Engineer: The target is a nuclear transport factor 2 family protein from Actinomycetota: MIEPTRPVPGWSAAAGRTGLAPPRAIARPDPLLDRLLIAESIARYGWAYDERRLDTMLEGFTEDALWEGSIMGVESIGPFRGRAALREFFGGIARRQTPQRRHAFTNIVVDELGPDTATAHAYILLWSSQDARTTPVTAGPYRFVFVRQDGRWLISELHAGFDAPLDWDRLGD

The starting nanobody, numbered sequentially along its chain, is: QVQLQESGGGLVQPGGSLRLSCAASGSIDSFFGLGWYRQPPGKQREWVATIYNETIYSYADSVKGRFAISRDNAKNTVYLQMNDLKPEDTAVYYCNAKGFGGSSWGQGTQVTVSS

Co-folded model of the target and the binder:
């Protein structure tokens, strides 16, 4: 019988995958529009992913973007660099996935916002729907690095974290 | 349910090489990824490598530069080429197919690296 690795609480911070900036002081004018657009960029990644709009999803990334995943800090996915590698990876998922998935991002913190760069953290809550049932798949911390290009906030790095092995077994037949 | 069968394990001296094979009873193209895991004596199973297609793969730090994962879709087989083997590589090696409709595991093949 194969036993899955159990997570160690705090694993993502210990692995250097989450490092929230200190809470912001009440001070100078806040660039509210940029914060909203960054949150929208995170949401659009999930929407495009979930609707299998691969070209749309990749347009949200810089041409040389990095995507990587960590399962509990003990198993890696990637890293994958550049849109060509991301297209091959996410395309393979899209071609084989049978259930409808929903990437719900919550607990969003935009915590290092400069004029042309930003860092954001979020929780992923991933749901899967098949055969008239909707079930949770995983949860975990995501870290995004953004750059501003041509008036848009594009993902230059996405560091996906998962608190448990990805439930490939429960995503559908 | 696709069945997976590992082969190619054995006894080898430090610095030696082995090539593990994992034969599937059906198409491996239906799986999102194919991986190798190992369980050293008295330790928990640990991840070794995963291949998502012929050119996209990842490795655990402890095996980078020494191990190479590959696949042959026509033969429905996944390989793990293990070079420069060390005593700490001693383990039962398991093949794993990562499917959206279910994952499959092989029964394992023993690799022993001893002087």
């Amino acid at each position: 019988m194969i036993e899955p690795t159990r997570p160690v609480p705090g694993w993502s911070a210990a692995a250097g995958r989450t490092g929230l900036a200190p809470p912001r002081a009440i001070a100078r004018p806040d660039p509210l529009l940029d914060r909203l657009l960054i949150a929208e960029s995170i949401a659009r990644y999930g929407w495009a992913y979930d609707e299998r709009r691969l070209d749309t999803m990749l347009e949200g990334f810089t041409e040389d973007a990095l995507w990587e995943g960590s399962i509990m800090g003990v198993e890696s996915i990637g890293p994958f660099r550049g849109r060509a590698a991301l297209r091959e990876f996410f395309g393979g998922i899209a071609r084989r996935q049978t259930p409808q998935r929903r990437h719900a991002f919550t607990n969003i913190v935009v915590d290092e916002l400069g004029p042309d760069t930003a860092t954001a953290h979020a929780y992923i809550l991933l749901w899967s729907s098949q055969d008239a049932r909707t079930t949770p798949v995983t949860a975990g911390p995501y870290r995004f690095v953004f750059v501003r290009q041509d008036g848009r906030w594009l993902i230059s790095e996405l560091h996906a974290g998962f608190d448990a092995p990805l439930d490939w077994d429960r995503l559908g037949d | 349910q696709v069945q997976l069968q590992e082969s190619g394990g054995g006894l080898v001296q430090p610095g030696g090489s082995l090539r593990l094979s994992c034969a599937a009873s059906g198409s491996i193209d239906s799986f999102f990824g194919l991986g190798w895991y190992r369980q050293p004596p008295g330790k928990q199973r640990e991840w070794v490598a995963t291949i998502y297609n012929e050119t996209i793969y990842s490795y655990a730090d402890s095996v980078k530069g020494r191990f190479a994962i590959s696949r042959d879709n026509a033969k429905n087989t996944v390989y793990l080429q293990m070079n420069d083997l060390k005593p700490e590589d001693t383990a039962v090696y398991y093949c794993n197919a990562k499917g959206f409709g279910g994952s499959s595991w092989g029964q394992g093949t023993q690799v022993t690296v001893s002087s």

Analyst: All structures and outcomes here are model predictions, untested by experiment.

Engineer: What does T50F do in CDR2?

Analyst: It is predicted to be deleterious, so the starting design stays. Thr50 only grazes target Glu75, and phenylalanine finds no lasting partner. Nearby, binder Asn53 shifts its hydrogen bonding and Ile56 loses target Ala85, suggesting the ring disturbs its neighbours.

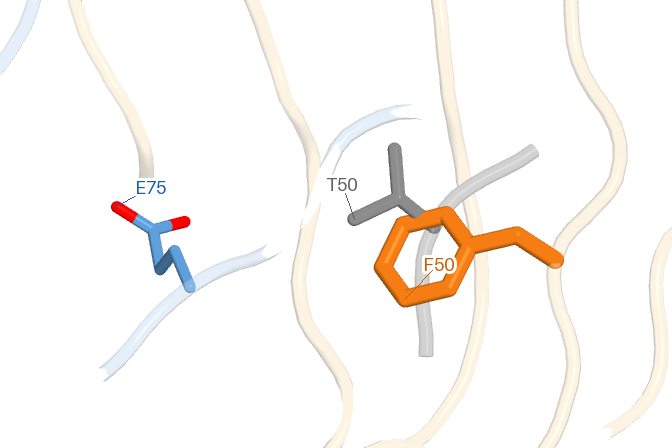
T50F near target Glu75, with the old side chain gray, the new one orange and target residues blue. In every panel, a dashed line is a polar contact in that particular model; the text follows the consensus of the predictions, so the two can differ.

Engineer: How about Y52R in CDR2 with G102N in CDR3?

Analyst: The pair is far inferior by the score, and no reliable pose emerges. Tyr52 lies against target Ile77, Phe80 and Phe89, while Gly102 brushes target Trp168 and Gly172. A charge probably suits that hydrophobic patch poorly, but either swap could be responsible.

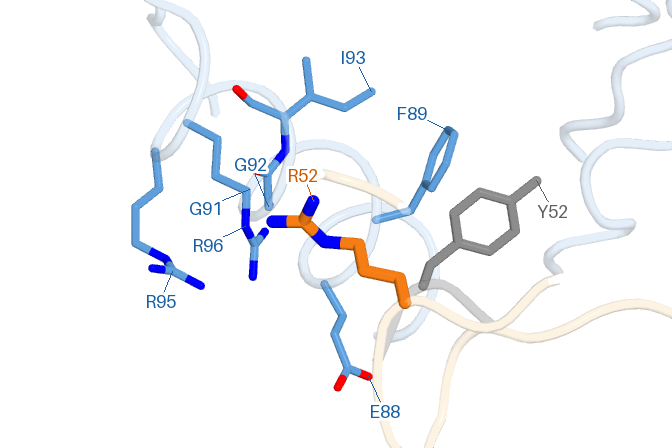
Y52R laid onto the earlier pose, near target Glu88, Phe89, Ile93 and Arg96.

Engineer: And F32V in CDR1?

Analyst: That is expected to give a stronger binder, and it becomes the working design. Phe32 touches target Phe89, Ile93 and Trp168; valine touches Arg96 and Trp168. Binder Tyr94, Phe100 and Trp105 gain contacts with target Ile2, Asp167 and Leu171 respectively, so the smaller side chain may let the nanobody settle closer.

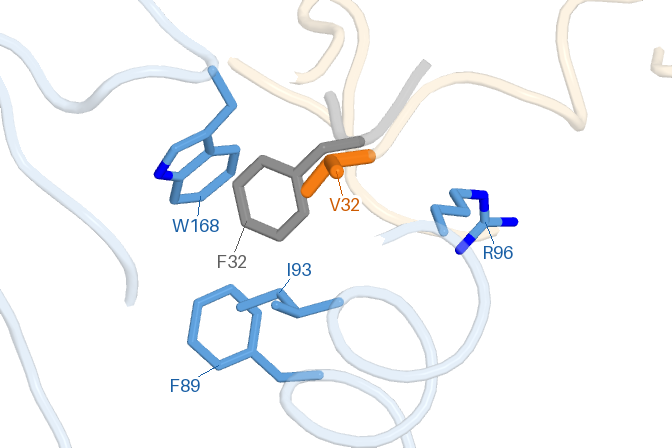
F32V with target Phe89, Ile93, Arg96 and Trp168.

Engineer: What comes of I56L in CDR2 plus G99S in CDR3?

Analyst: Together they are superior by the score, and both carry forward. Leucine keeps isoleucine's target partners, Phe80, Ala85, Glu88 and Phe89. Position 99 trades faint contact with target Asp167 and Trp168 for faint contact with Asp169. Binder Lys98 loses a salt bridge to Asp169, and Trp105 leaves target Leu171. The contacts don't explain the gain, and neither swap can be credited alone.

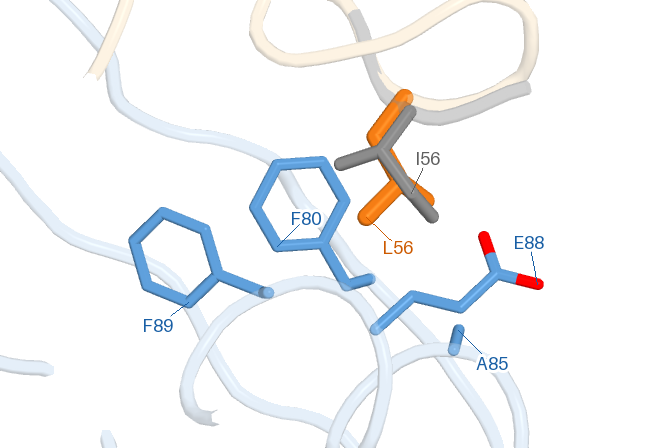
I56L with target Phe80, Ala85, Glu88 and Phe89.

Engineer: What if that position then takes L56Y?

Analyst: A much weaker binder is expected, so leucine stays. Tyrosine keeps three of leucine's partners but loses target Phe89, and binder Asn53 loses its hydrogen bond to target Glu88. The ring may be too bulky for this spot beside the helix.

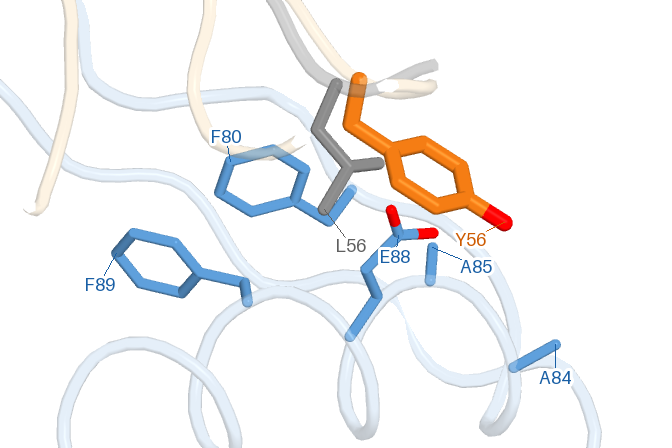
L56Y with target Phe80, Ala85, Glu88 and Phe89.

Engineer: How does Y52F fare?

Analyst: It is predicted to be beneficial and joins the working design. The ring keeps target Ile77, Phe80 and Phe89 and adds Trp168. Binder Lys98 regains its salt bridge to target Asp169, and Ser99 forms a backbone hydrogen bond with Trp168. Shedding the hydroxyl plausibly suits these nonpolar surroundings.

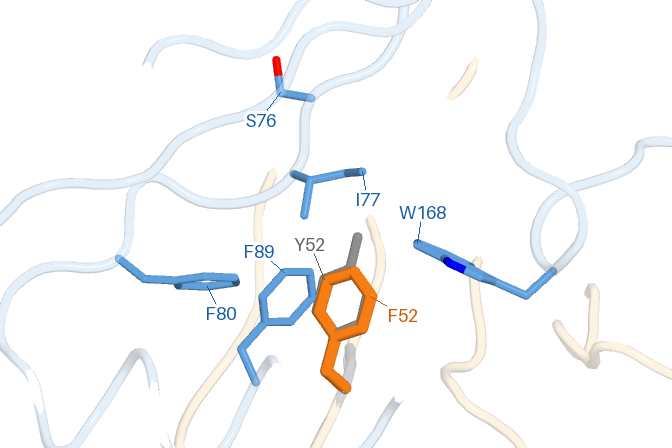
Y52F with target Ile77, Phe80, Phe89 and Trp168.

Engineer: What about D29N in CDR1?

Analyst: The prediction is neutral, and Asp29 stays. Asparagine loses the salt bridge to target Arg96 but preserves the backbone hydrogen bond to it, so the charge appears dispensable.

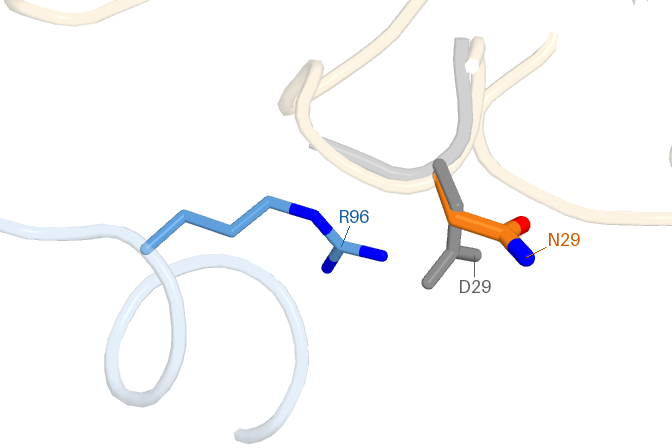
D29N beside target Arg96.

Engineer: And S58D in CDR2?

Analyst: It is predicted to be strongly deleterious, leaving no dependable pose. Ser58 hydrogen bonds to the backbone of target Ser76 and rests against Gly78. A larger, charged group probably cannot sit so close to that strand.

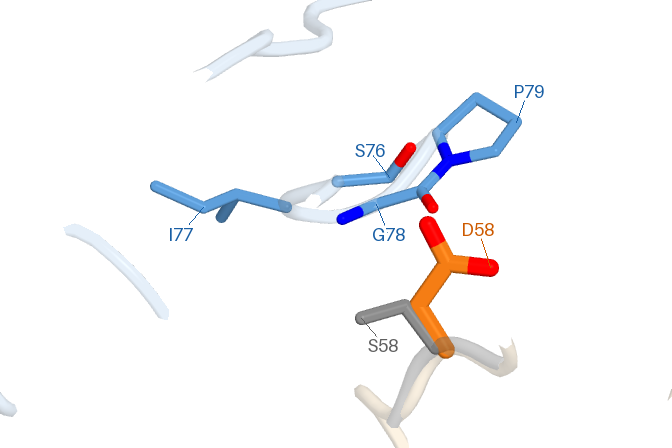
S58D laid onto the earlier pose, near target Ser76, Ile77 and Gly78.

Engineer: What happens with F100M in CDR3?

Analyst: By the score it is far inferior, so Phe100 remains. The ring contacts target Ile93, Arg96, Gln97, Pro99, Arg101, Asp167 and Trp168. Methionine keeps only Arg96 and Gln97, adding Leu171. A flexible chain seems a poor substitute for a broad, flat ring.

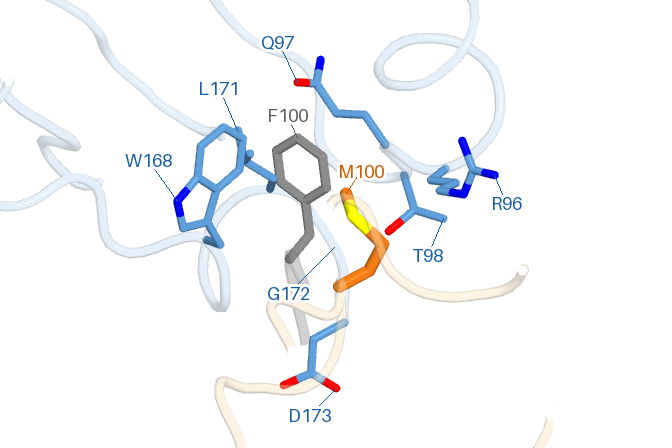
F100M with target Arg96, Gln97, Trp168 and Leu171.

Engineer: Next door, what does S99Y do?

Analyst: It comes out about level by the score and is not kept. Both residues bond to target Trp168 through the backbone, which may explain the tolerance. Binder Ser103 gains contact with target Arg170, to no evident benefit.

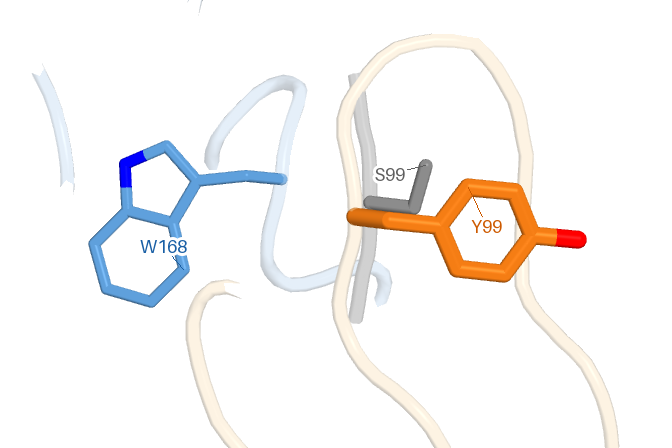
S99Y beside target Trp168.

Engineer: How about N53S in CDR2 with F100Y?

Analyst: The combination is predicted to be neutral, so neither is adopted. Asn53 now only skims target Glu88, whereas serine hydrogen bonds to it. Tyr100 retains most of phenylalanine's partners but loses target Ile93 and Arg101. The effects could cancel, or both could be small.

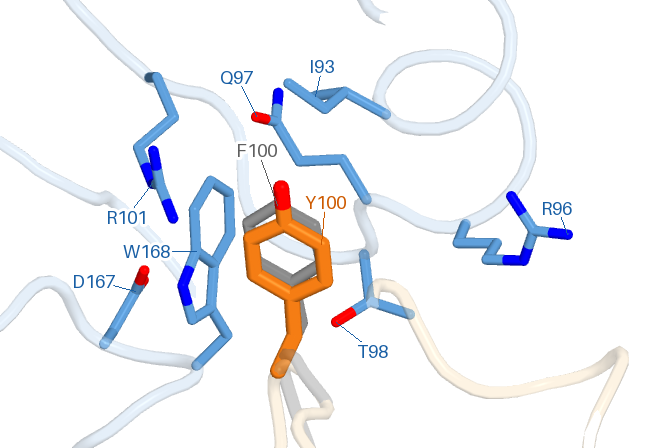
F100Y with target Ile93, Arg96, Gln97, Arg101, Asp167 and Trp168.

Engineer: And S103G in CDR3?

Analyst: Binding is expected to be about unchanged, and serine stays. Glycine gives up the hydrogen bond to the backbone of target Arg170, suggesting that bond contributes little.

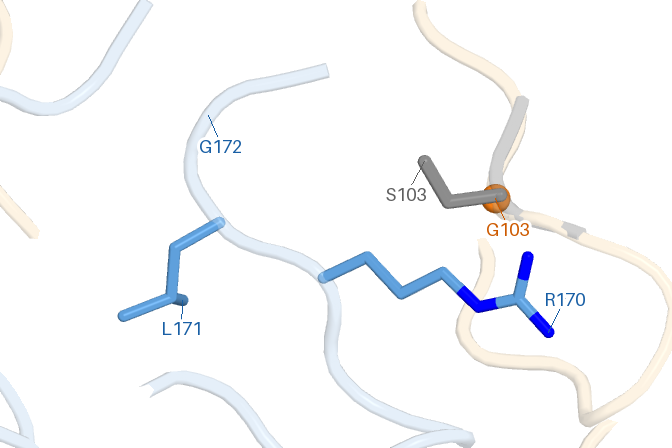
S103G near target Arg170, Leu171 and Gly172.

Engineer: What does S58K give?

Analyst: A far weaker binder is expected, again without a trustworthy pose. Lysine replaces the compact serine lying against target Ser76 and Gly78. Since both charges fare badly, crowding or charge burial is a likelier cause than the sign.

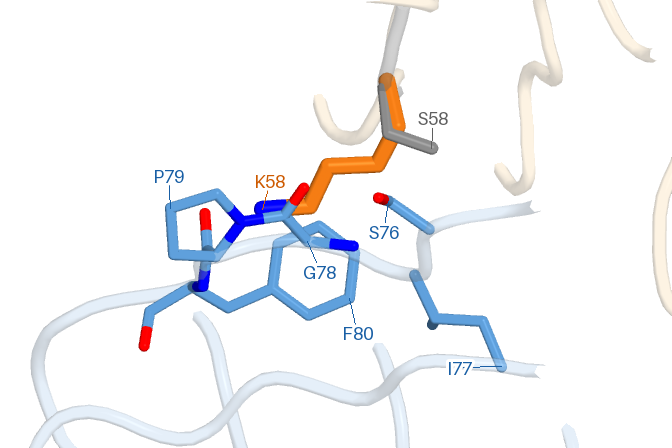
S58K laid onto the earlier pose, near target Ser76, Ile77, Gly78 and Phe80.

Engineer: How does F31Q in CDR1 fare with S103Q?

Analyst: The pair is inferior by the score and is dropped. Position 31 keeps its backbone bond to target Arg96. Gln103 bonds to the backbone at target Asp169 and Arg170 and touches Leu171. However, binder Phe52 and Ser99 lose their hold on target Trp168, and Lys98 loses packing against Asp169. Those losses may outweigh the gains, though the swaps can't be separated.

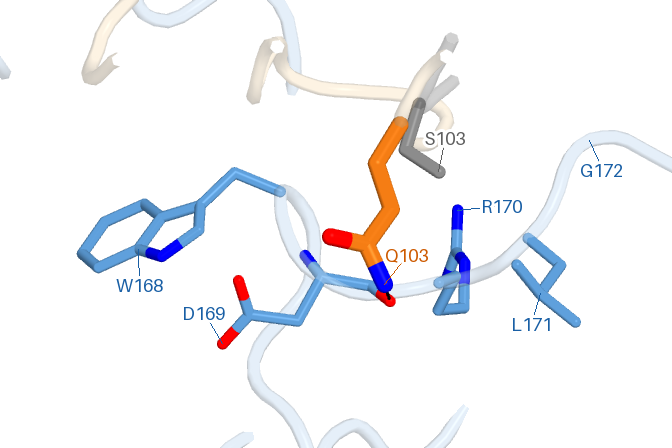
S103Q with target Trp168, Asp169, Arg170 and Leu171.

Engineer: What about S58G?

Analyst: It is predicted to be deleterious, though less so than the charged swaps. Glycine loses serine's contacts with target Ser76 and Gly78. Smallness alone seems insufficient; the hydroxyl probably matters too.

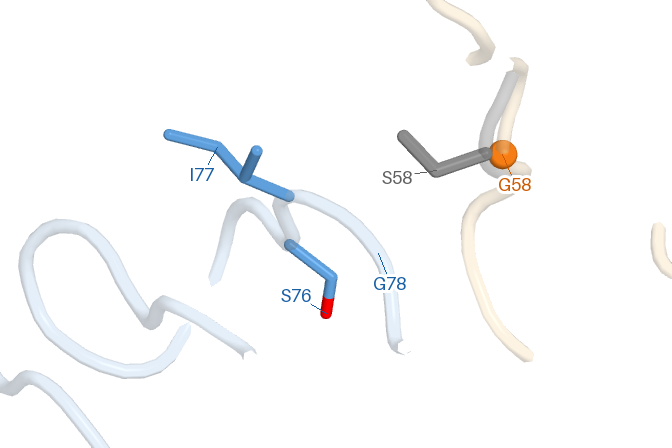
S58G near target Ser76, Ile77 and Gly78.

Engineer: And V32R?

Analyst: Expect a weaker binder, so valine stays. Arginine exchanges packing on target Arg96 and Trp168 for contact with Leu166 and a salt bridge to Asp167. Binder Phe52 and Lys98 also lose Trp168, and the new charge pair apparently cannot compensate.

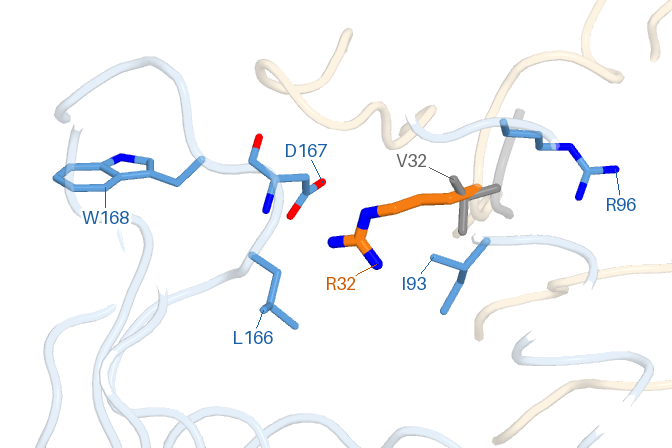
V32R with target Arg96, Leu166, Asp167 and Trp168.

Engineer: Which design is best overall?

Analyst: The one carrying F32V, Y52F, I56L and G99S. It is far superior to the start by the score, with a confidently predicted interface.

Its sequence is: QVQLQESGGGLVQPGGSLRLSCAASGSIDSFVGLGWYRQPPGKQREWVATIFNETLYSYADSVKGRFAISRDNAKNTVYLQMNDLKPEDTAVYYCNAKSFGGSSWGQGTQVTVSS

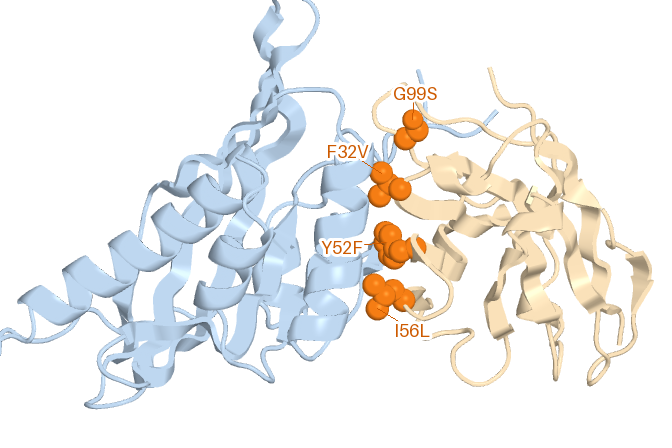
The final complex, with the target pale blue, the binder pale orange and side chains differing from the start as orange spheres.

Engineer: So what does this target want from a binder?

Analyst: The predictions favor nonpolar side chains of the right size around target Phe80, Phe89 and Trp168: phenylalanine at binder position 52, a small valine at 32, and an aliphatic residue such as leucine at 56. They also favor an aromatic ring at 100, between the target's Arg96 and Trp168 regions, and serine at 58 to bond with the strand backbone.

Around that core, binder Lys98 pairs with target Glu75 and Asp169, and framework Tyr37 and Trp47 meet the Glu75 strand, though no step tests them. Binder positions 29, 99 and 103 tolerate the single swaps tried.

The predictions disfavor large rings at 50 and 56, bulk at 32, methionine at 100, and charge or glycine at 58. They also argue against buying new polar contacts at the cost of packing on target Trp168.